A tryptophan on a β-strand is the most distinctive residue of this site on gamma-glutamylcyclotransferase from a Thermoprotei archaeon. Around it lie further strands, loops and part of a helix, all faced by a helical minibinder of 72 residues.

Target sequence: MDGIVKWYFAYGRNVNIATLCKRINGYPLIVSRALLPGYELRFNKYPGPKPGTGYSNIVPRAESFVEGVLYLLRDEDFSRLGRFEGVPSHYVEERVTVWDVDRRAWVEATTYVAVNTDDALKPPREYLEEIIKAAKTMGLSEKWIEILEGFRSQAV

Starting binder sequence: MTEEEKLMKKVKAKLFKRMKSFYPDFTKSEFQEMVNSEMGKKFFRSPKMRAFAKAFGLNDDDDDDDDDDDLD

A model of the two together, with the target as the first chain:
């Protein structure tokens, strides 16, 4: 490829690298654990997979963090990913600054944030468990796993 | 330094401690690099950060105040 690459920060189902690879029909150039300060994970993206539930999203919150995975992707990978994410009607791109844990550097990355939200929505149970399993498999921090598991009390 | 600047300094210090709670080998120098970035400057100047500064700094029950300002 002739060299246009961008960092993607995943915090939901795409934390699972197998899921990401299927969605981009390829594989990322670099994979790293990452910490995004100043955002909070919610399950408030409308609509979700079933009534009363929401897909994952992040909202600004100064005291909070979101942990996930950084992927270095080619520009055409973003085109495929954006179509799968339902850009622009369901999610839109947002630029964020994240800490690349494994490479020990700050990077500017693209992430996806929800267009329509409803804070009354609940985490879908199977969806939440997929994210927890992916986070464990990718070796995300124990603190993040505890935060994710905390959503179980709300899940339906 | 303005009151807002003092509050933001406290918020930044708390954020740094929180990053260390995820990854203990994270350093102050690494945090400051982000804080000084254009994205970090925009984030820390946002109205939502002011609300959090109030939650961390002004939500003390002290009218007895003040032992908390210099305790630890």
């Amino acid at each position: 490829m002739d060299g246009i690459v961008k960092w993607y920060f995943a915090y939901g189902r795409n934390v699972n690298i197998a899921t990401l690879c299927k969605r981009i029909n390829g594989y990322p150039l670099i994979v790293s654990r990452a910490l995004l300060p100043g955002y909070e994970l919610r399950f408030n993206k409308y609509p979700g997979p079933k009534p009363g539930t929401g897909y994952s999203n992040i909202v600004p919150r100064a005291e909070s963090f979101v942990e996930g995975v950084l992927y270095l992707l080619r520009d055409e990978d973003f085109s495929r990913l954006g179509r799968f994410e339902g850009v622009p009607s369901h999610y839109v791109e947002e630029r964020v600054t994240v800490w690349d844990v494994d490479r020990r550097a700050w990077v500017e990355a693209t992430t996806y944030v929800a267009v329509n939200t409803d804070d009354a929505l609940k985490p879908p149970r199977e969806y939440l468990e997929e994210i927890i399993k992916a986070a464990k498999t990718m070796g995300l921090s124990e603190k993040w796993i505890e935060i994710l598991e905390g959503f179980r009390s709300q899940a339906v | 330094m303005t009151e807002e600047e003092k509050l933001m300094k406290k918020v930044k210090a708390k954020l740094f401690k929180r990053m260390k709670s995820f990854y203990p080998d994270f350093t102050k120098s690494e945090f400051q690099e982000m804080v000084n970035s254009e994205m970090g400057k925009k984030f820390f100047r946002s109205p939502k950060m002011r609300a959090f500064a109030k939650a961390f700094g002004l939500n003390d029950d002290d009218d007895d105040d003040d032992d908390d300002d210099d305790l630890d």

All structures and binding effects here are computed, not measured, and may be mistaken. Each trial makes its substitutions in the running best, which at first is the starting binder.

## Trial 1: L15, D25 and F56

Problem: Binder L15 rests on target F65, loop residue D25 forms a salt bridge and a backbone hydrogen bond with target R104, and F56 meets target E63. How does L15->V/D25->Q/F56->Q look for binding?

Solution: Unremarkable, with predicted binding about unchanged, so the starting binder stays. V15 still meets F65, Q25 gives up R104, and Q56 has no steady partner. Binder F43 gains target P37, which may offset the losses.

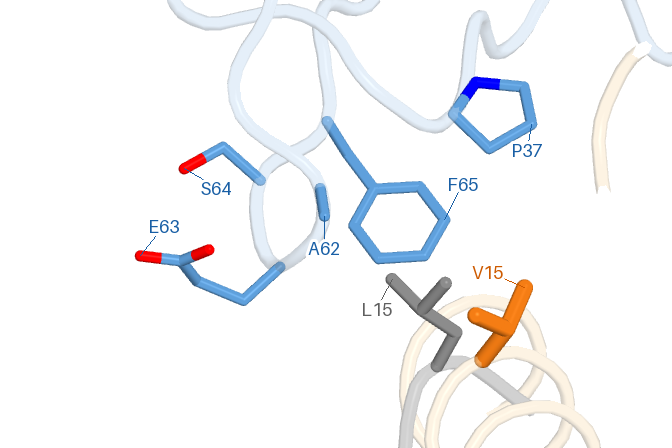
L15->V near target P37 and F65, with the old side chain gray, the new one orange and target residues blue. Here and below, any dashes link polar atoms that lie close in one sampled model; the description keeps to bonds found in a majority of the models.

## Trial 2: F52

Problem: F52, in the binder's fourth helix, lies against target A62. What does F52->A mean for binding?

Solution: Enhanced binding is predicted, and this becomes the running best. A52 touches target P60, R61 and A62, while binder V11, K14 and L15 add contacts. Removing the ring probably lets the helices settle closer to this target loop.

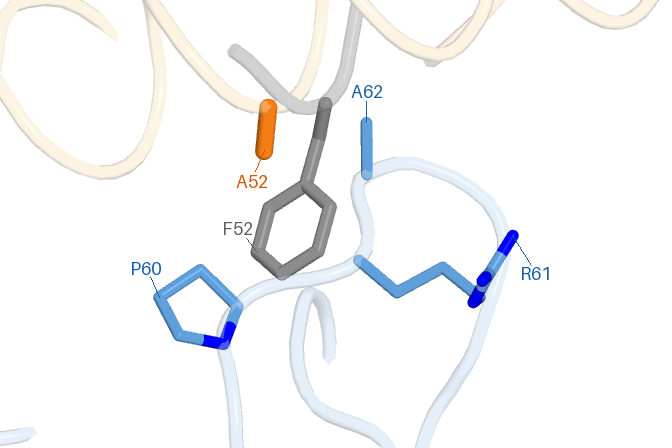
F52->A by target P60, R61 and A62, with the old binder laid onto the new pose.

## Trial 3: A52

Problem: Binder A52 now sits against target P60, R61 and A62. Is the A52->E variant predicted to be the better binder?

Solution: No, it is predicted worse and is dropped. E52 keeps only A62, and binder L15 leaves target P37. A longer, charged side chain seems to fit poorly in this close approach.

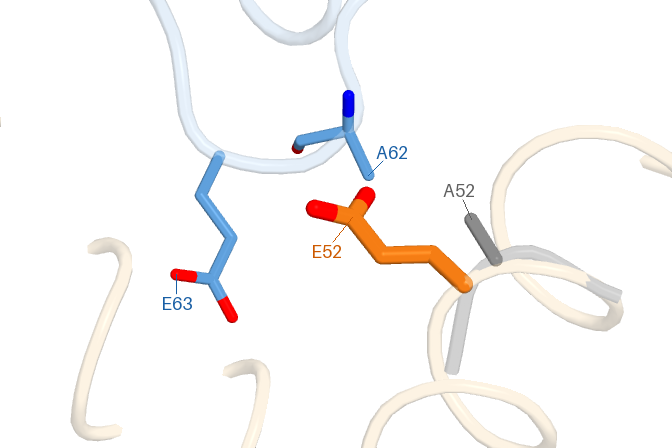
A52->E by target A62 and E63, with the old binder laid onto the new pose.

## Trial 4: F31

Problem: F31, in the binder's second helix, only grazes target W106. How does F31->M look for binding?

Solution: Poor; predicted binding deteriorates, and F31 stays. M31 has no steady target partner, and binder K14, M39 and K48 lose contacts. The old contact hardly explains this; the ring may support the binder's own fold.

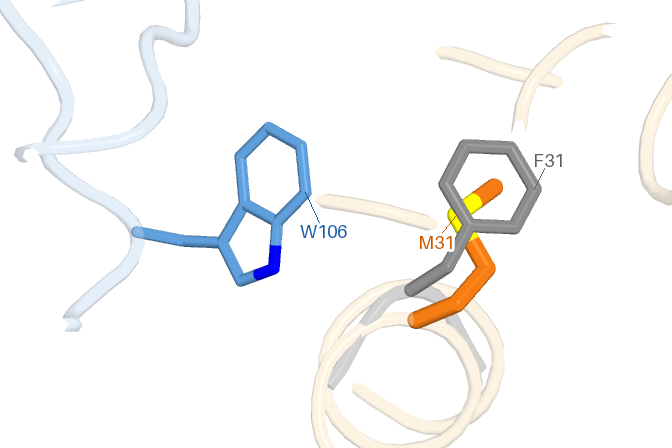
F31->M beside target W106.

## Trial 5: Y23

Problem: Binder loop residue Y23 nestles among target L35, E67, V101 and S141, hydrogen bonding to E67 and the S141 backbone. What does Y23->P mean for binding?

Solution: Greatly reduced binding is predicted, and the variant is dropped. It cannot be placed reliably on the target, so its contacts are unknown. Proline lacks both the aromatic ring and the hydroxyl, and may also distort the loop.

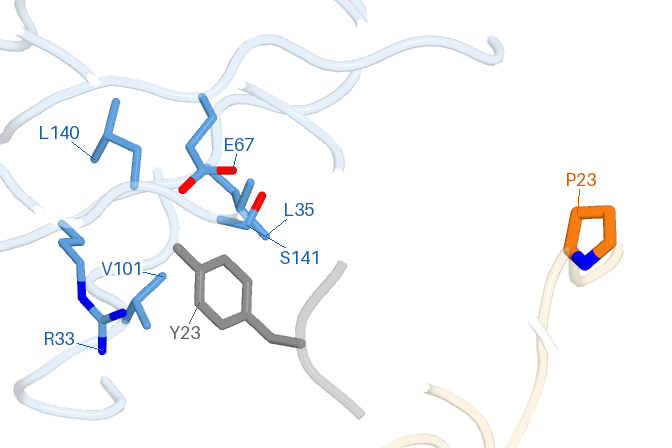
Y23->P laid onto the earlier design's pose, near target L35, E67, V101 and S141.

## Trial 6: Y23 again

Problem: Binder Y23 still occupies its niche among target L35, E67, V101 and S141. Is the Y23->D variant predicted to bind better?

Solution: No, it is predicted worse, so tyrosine stays. The binder shifts, and D23 forms a salt bridge with target R104. That pairing apparently cannot replace a ring that covers nonpolar surface while presenting a hydroxyl to polar partners.

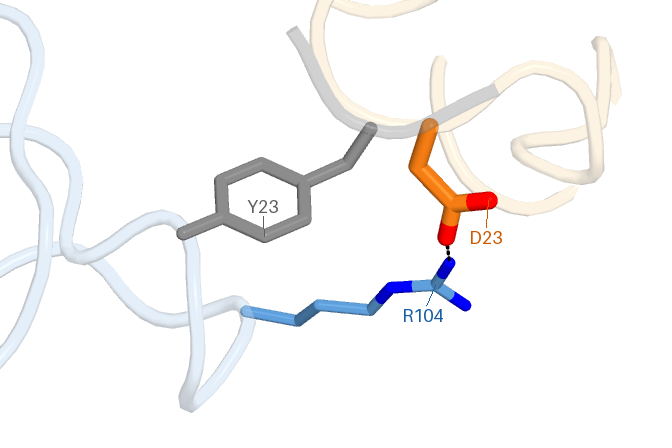
Y23->D by target R104, with the old binder laid onto the new pose.

## Trial 7: D60

Problem: D60, in the binder's acidic tail, has no lasting contact with the target. How does D60->H look for binding?

Solution: Very promising: predicted binding improves greatly, giving a new running best. H60 merely brushes target E63, while binder L15 gains target S64 and binder M34 gains target W99. Such light contact explains little; removing a negative charge near E63 may ease repulsion.

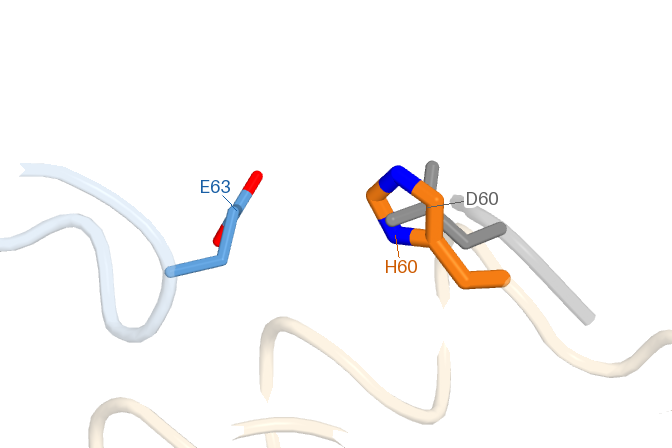
D60->H near target E63.

## Trial 8: L15

Problem: L15, in the binder's first helix, covers target E63, S64 and F65. What does L15->D mean for binding?

Solution: Greatly reduced binding is predicted, and leucine stays. D15 only skims target P37 and E63, and binder M34 and S37 lose hydrogen bonds to target W106. A carboxylate is probably ill suited to sit between an aromatic ring and another acid.

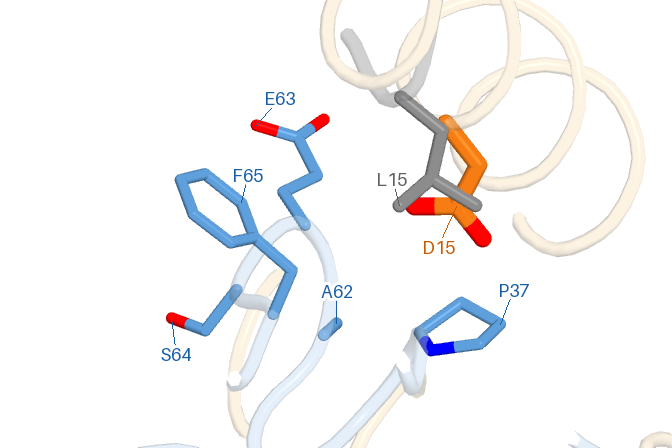
L15->D among target P37, E63, S64 and F65.

## Trial 9: M39

Problem: M39, in the binder's third helix, lies along target W106, V107 and E108. Is the M39->E variant predicted to be the better binder?

Solution: No, it is predicted worse and is set aside. E39 touches only E108, bringing like charges together. Repulsion is the likely cause.

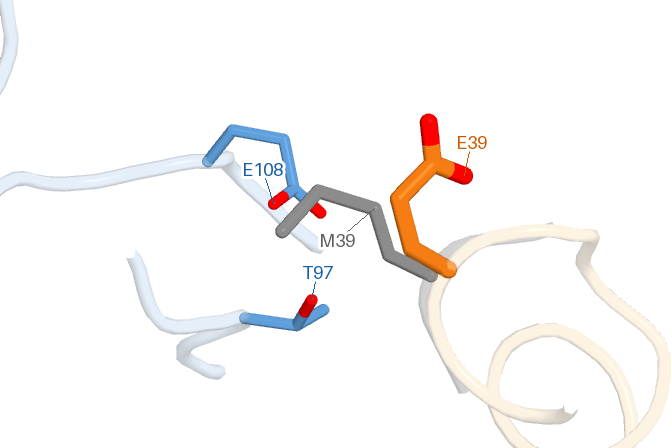
M39->E by target T97 and E108, with the old binder laid onto the new pose.

## Trial 10: F22, F43 and H60

Problem: Binder F22 contacts target L35, F65, K143, W144 and I147. Binder F43 meets target P37 and T97, and H60 brushes target E63. How does F22->L/F43->V/H60->N look for binding?

Solution: Promising: predicted binding improves, and all three enter the running best. L22 keeps the old partners except I147, V43 touches T97 and W106, and N60 has no steady partner. Binder M49 gains target P37 and G38. Smaller side chains may allow a closer fit, but no single substitution can be credited.

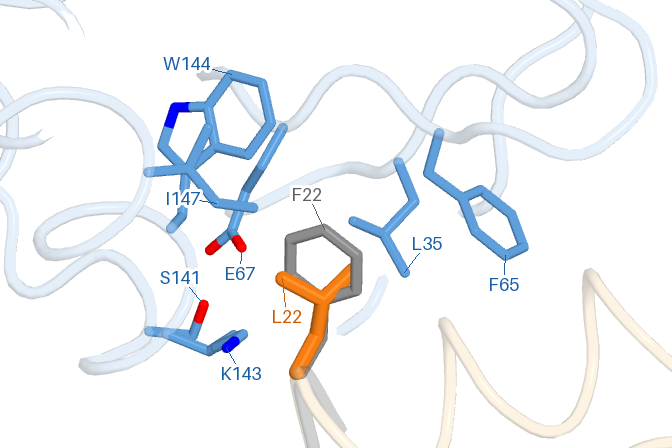
F22->L among target L35, F65, K143, W144 and I147.

## Trial 11: M39 again

Problem: Binder M39 now touches target T97, W106 and E108. What does M39->R mean for binding?

Solution: Essentially unaltered binding is predicted, so methionine stays. R39 keeps T97 and W106 but forms no salt bridge with E108. Its hydrocarbon stem probably does methionine's job.

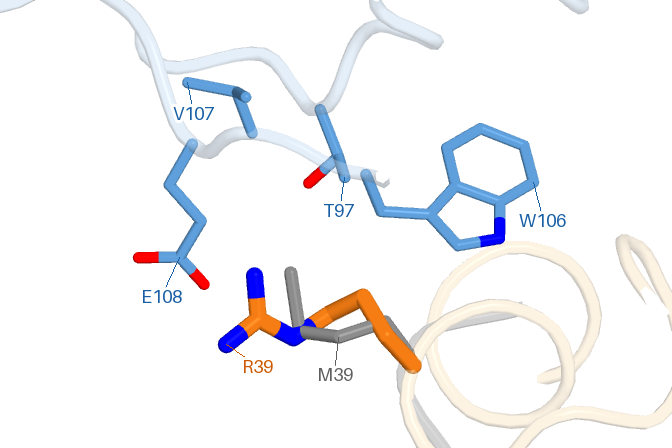
M39->R near target T97, W106 and E108.

## Trial 12: K14, R18 and M34

Problem: Binder K14 meets target E63, and R18 meets target F65. Binder M34 touches target W99 and W106, with a backbone hydrogen bond to the latter. Is K14->L/R18->Q/M34->L predicted to bind better?

Solution: No, it is predicted worse and is dropped. Q18 keeps F65 and hydrogen bonds to the E63 backbone, but L14 hardly reaches E63, and L34 loses W99 and the hydrogen bond. Binder L15 and M19 also leave F65. Poorer coverage of these aromatic residues may be responsible, though the substitutions cannot be separated.

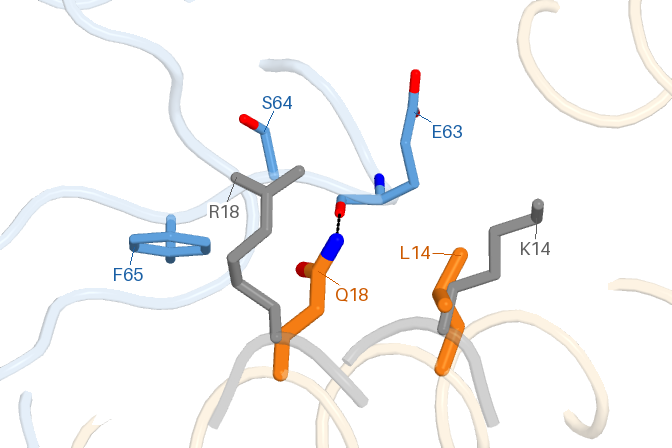
R18->Q and K14->L near target E63, S64 and F65.

## Trial 13: E30

Problem: E30, in the binder's second helix, forms a salt bridge with target R104. How does E30->T look for binding?

Solution: Poor; predicted binding deteriorates, so glutamate stays. T30 has no steady target contact. Threonine may be too short to approach R104, and its branched side chain is less suited to a helix.

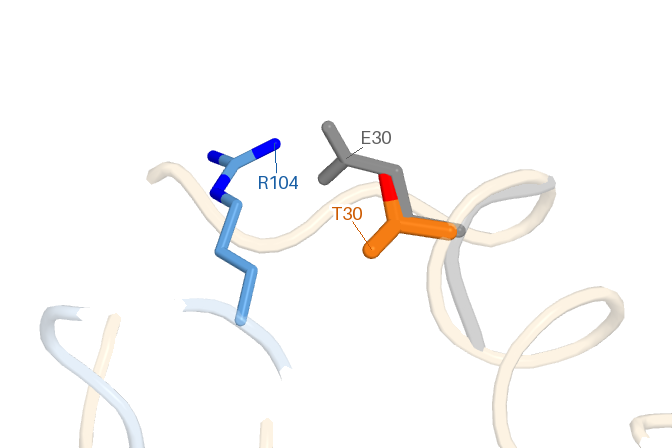
E30->T near target R104.

## Trial 14: F56

Problem: F56, in the binder's fourth helix, leans on target E63. What does F56->Y mean for binding?

Solution: Predicted binding is about unaltered, and the running best stands. Y56 touches E63 too, and its hydroxyl appears to add nothing.

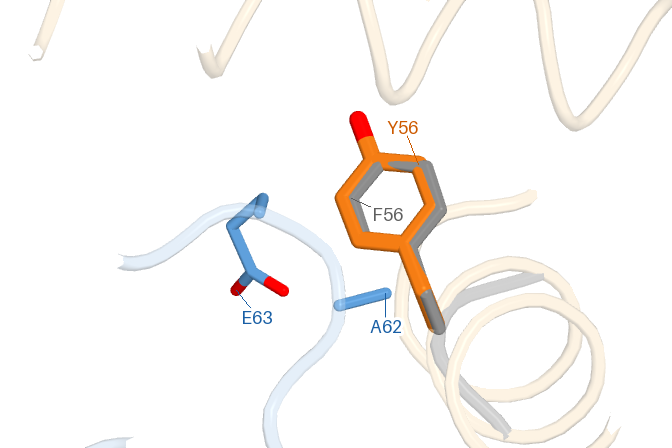
F56->Y by target A62 and E63.

## Trial 15: E30, G40 and M49

Problem: Binder E30 pairs with target R104, G40 grazes target W106, and M49 spans target P37, G38 and A62. Is E30->M/G40->A/M49->L predicted to be the better binder?

Solution: No, it is predicted far worse, and none of it is kept. A40 contacts W106, but M30 loses the salt bridge and L49 retains only A62. Binder L15 also leaves target E63 and S64. The added methyl or the branched leucine may disturb the fit, but no one substitution can be blamed.

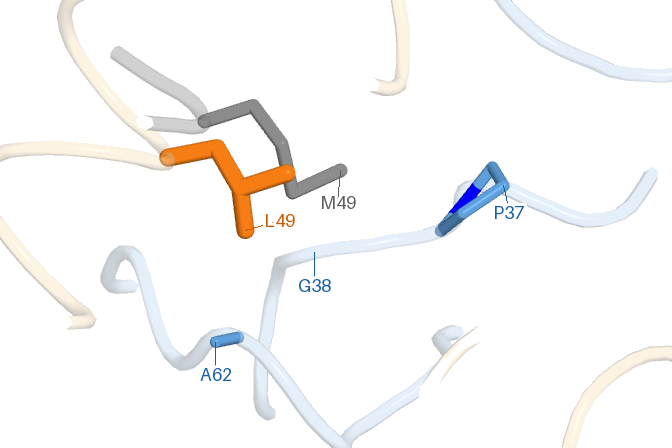
M49->L near target P37, G38 and A62.

## Trial 16: Back to M39

Problem: Binder M39 still reaches target T97, W106 and E108. How does M39->I look for binding?

Solution: Unremarkable, with predicted binding about unchanged, so methionine stays. I39 touches only W106. Methionine, arginine and isoleucine all keep that contact while glutamate loses it, suggesting that the tryptophan is the partner that matters.

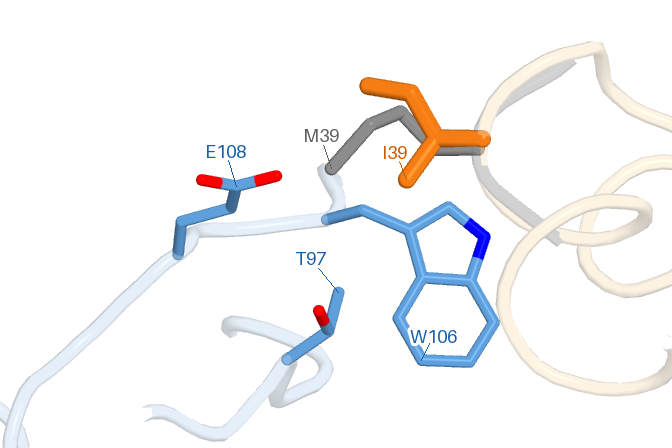
M39->I near target T97, W106 and E108.

## Trial 17: R18

Problem: R18, in the binder's first helix, rests against target F65. What does R18->A mean for binding?

Solution: Essentially unaltered binding is predicted, and the running best stands. A18 still touches F65, so arginine's length and charge seem dispensable here.

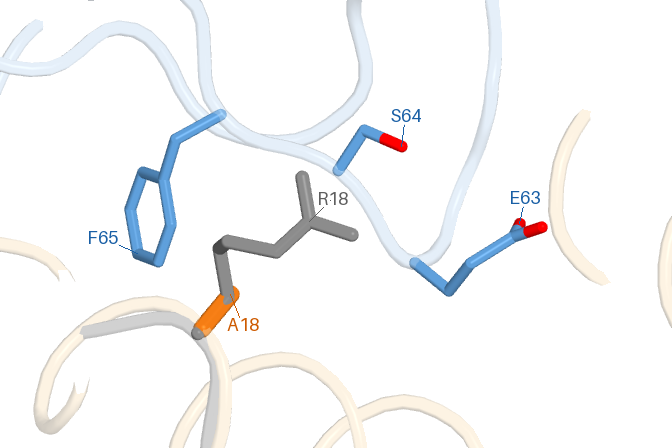
R18->A by target E63, S64 and F65.

## Trial 18: Back to E30

Problem: Binder E30 retains its salt bridge with target R104. Is the E30->Q variant predicted to bind better?

Solution: No, it is predicted comparable, and glutamate stays. Q30 only brushes R104. Since glutamine is tolerated and threonine is not, a long, polar, helix-friendly side chain probably matters more than the charge.

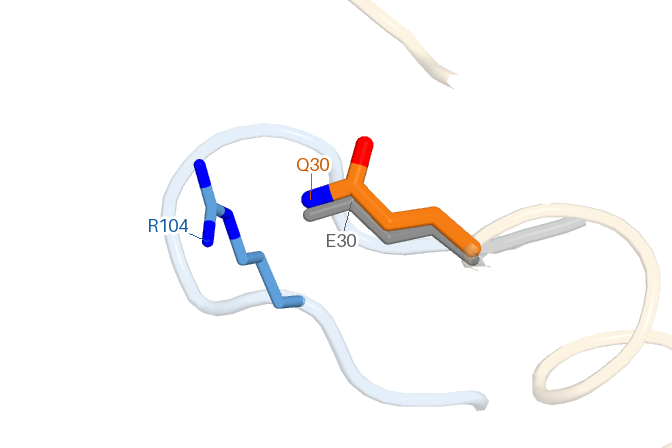
E30->Q near target R104.

## The resulting design

The overall best comes from trial 10 and carries F22->L/F43->V/F52->A/D60->N. It is predicted to bind far better than the starting binder, and its interface is modelled with confidence.

Final binder sequence: MTEEEKLMKKVKAKLFKRMKSLYPDFTKSEFQEMVNSEMGKKVFRSPKMRAAAKAFGLNNDDDDDDDDDDLD

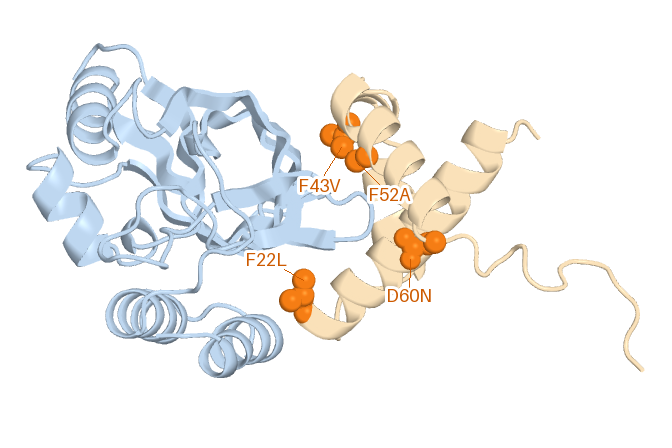
The final complex, with the target pale blue, the binder pale orange and side chains that differ from the start as orange spheres.

## What this target wants

The predictions favor nonpolar cover for two patches. Binder L15, M19 and L22 gather around target F65 and its neighbors, while binder F26, M34, M39 and V43 cover the patch formed by target W99 and W106. Binder Y23 supplies a ring against target L35 and V101 and a hydrogen bond to target E67, and neither replacement tried matches it.

Binder position 52 does best with a small side chain against target A62, alongside binder M49. Position 30 favors a long polar residue facing target R104, and F31 is worth keeping despite its slight target contact. Positions 18 and 56 are more forgiving, as is 39 among methionine, arginine and isoleucine.

Above all, the predictions favor keeping acidic side chains away from binder positions 15, 23, 39, 52 and 60, each of which lies near a target glutamate: E63, E67 or E108.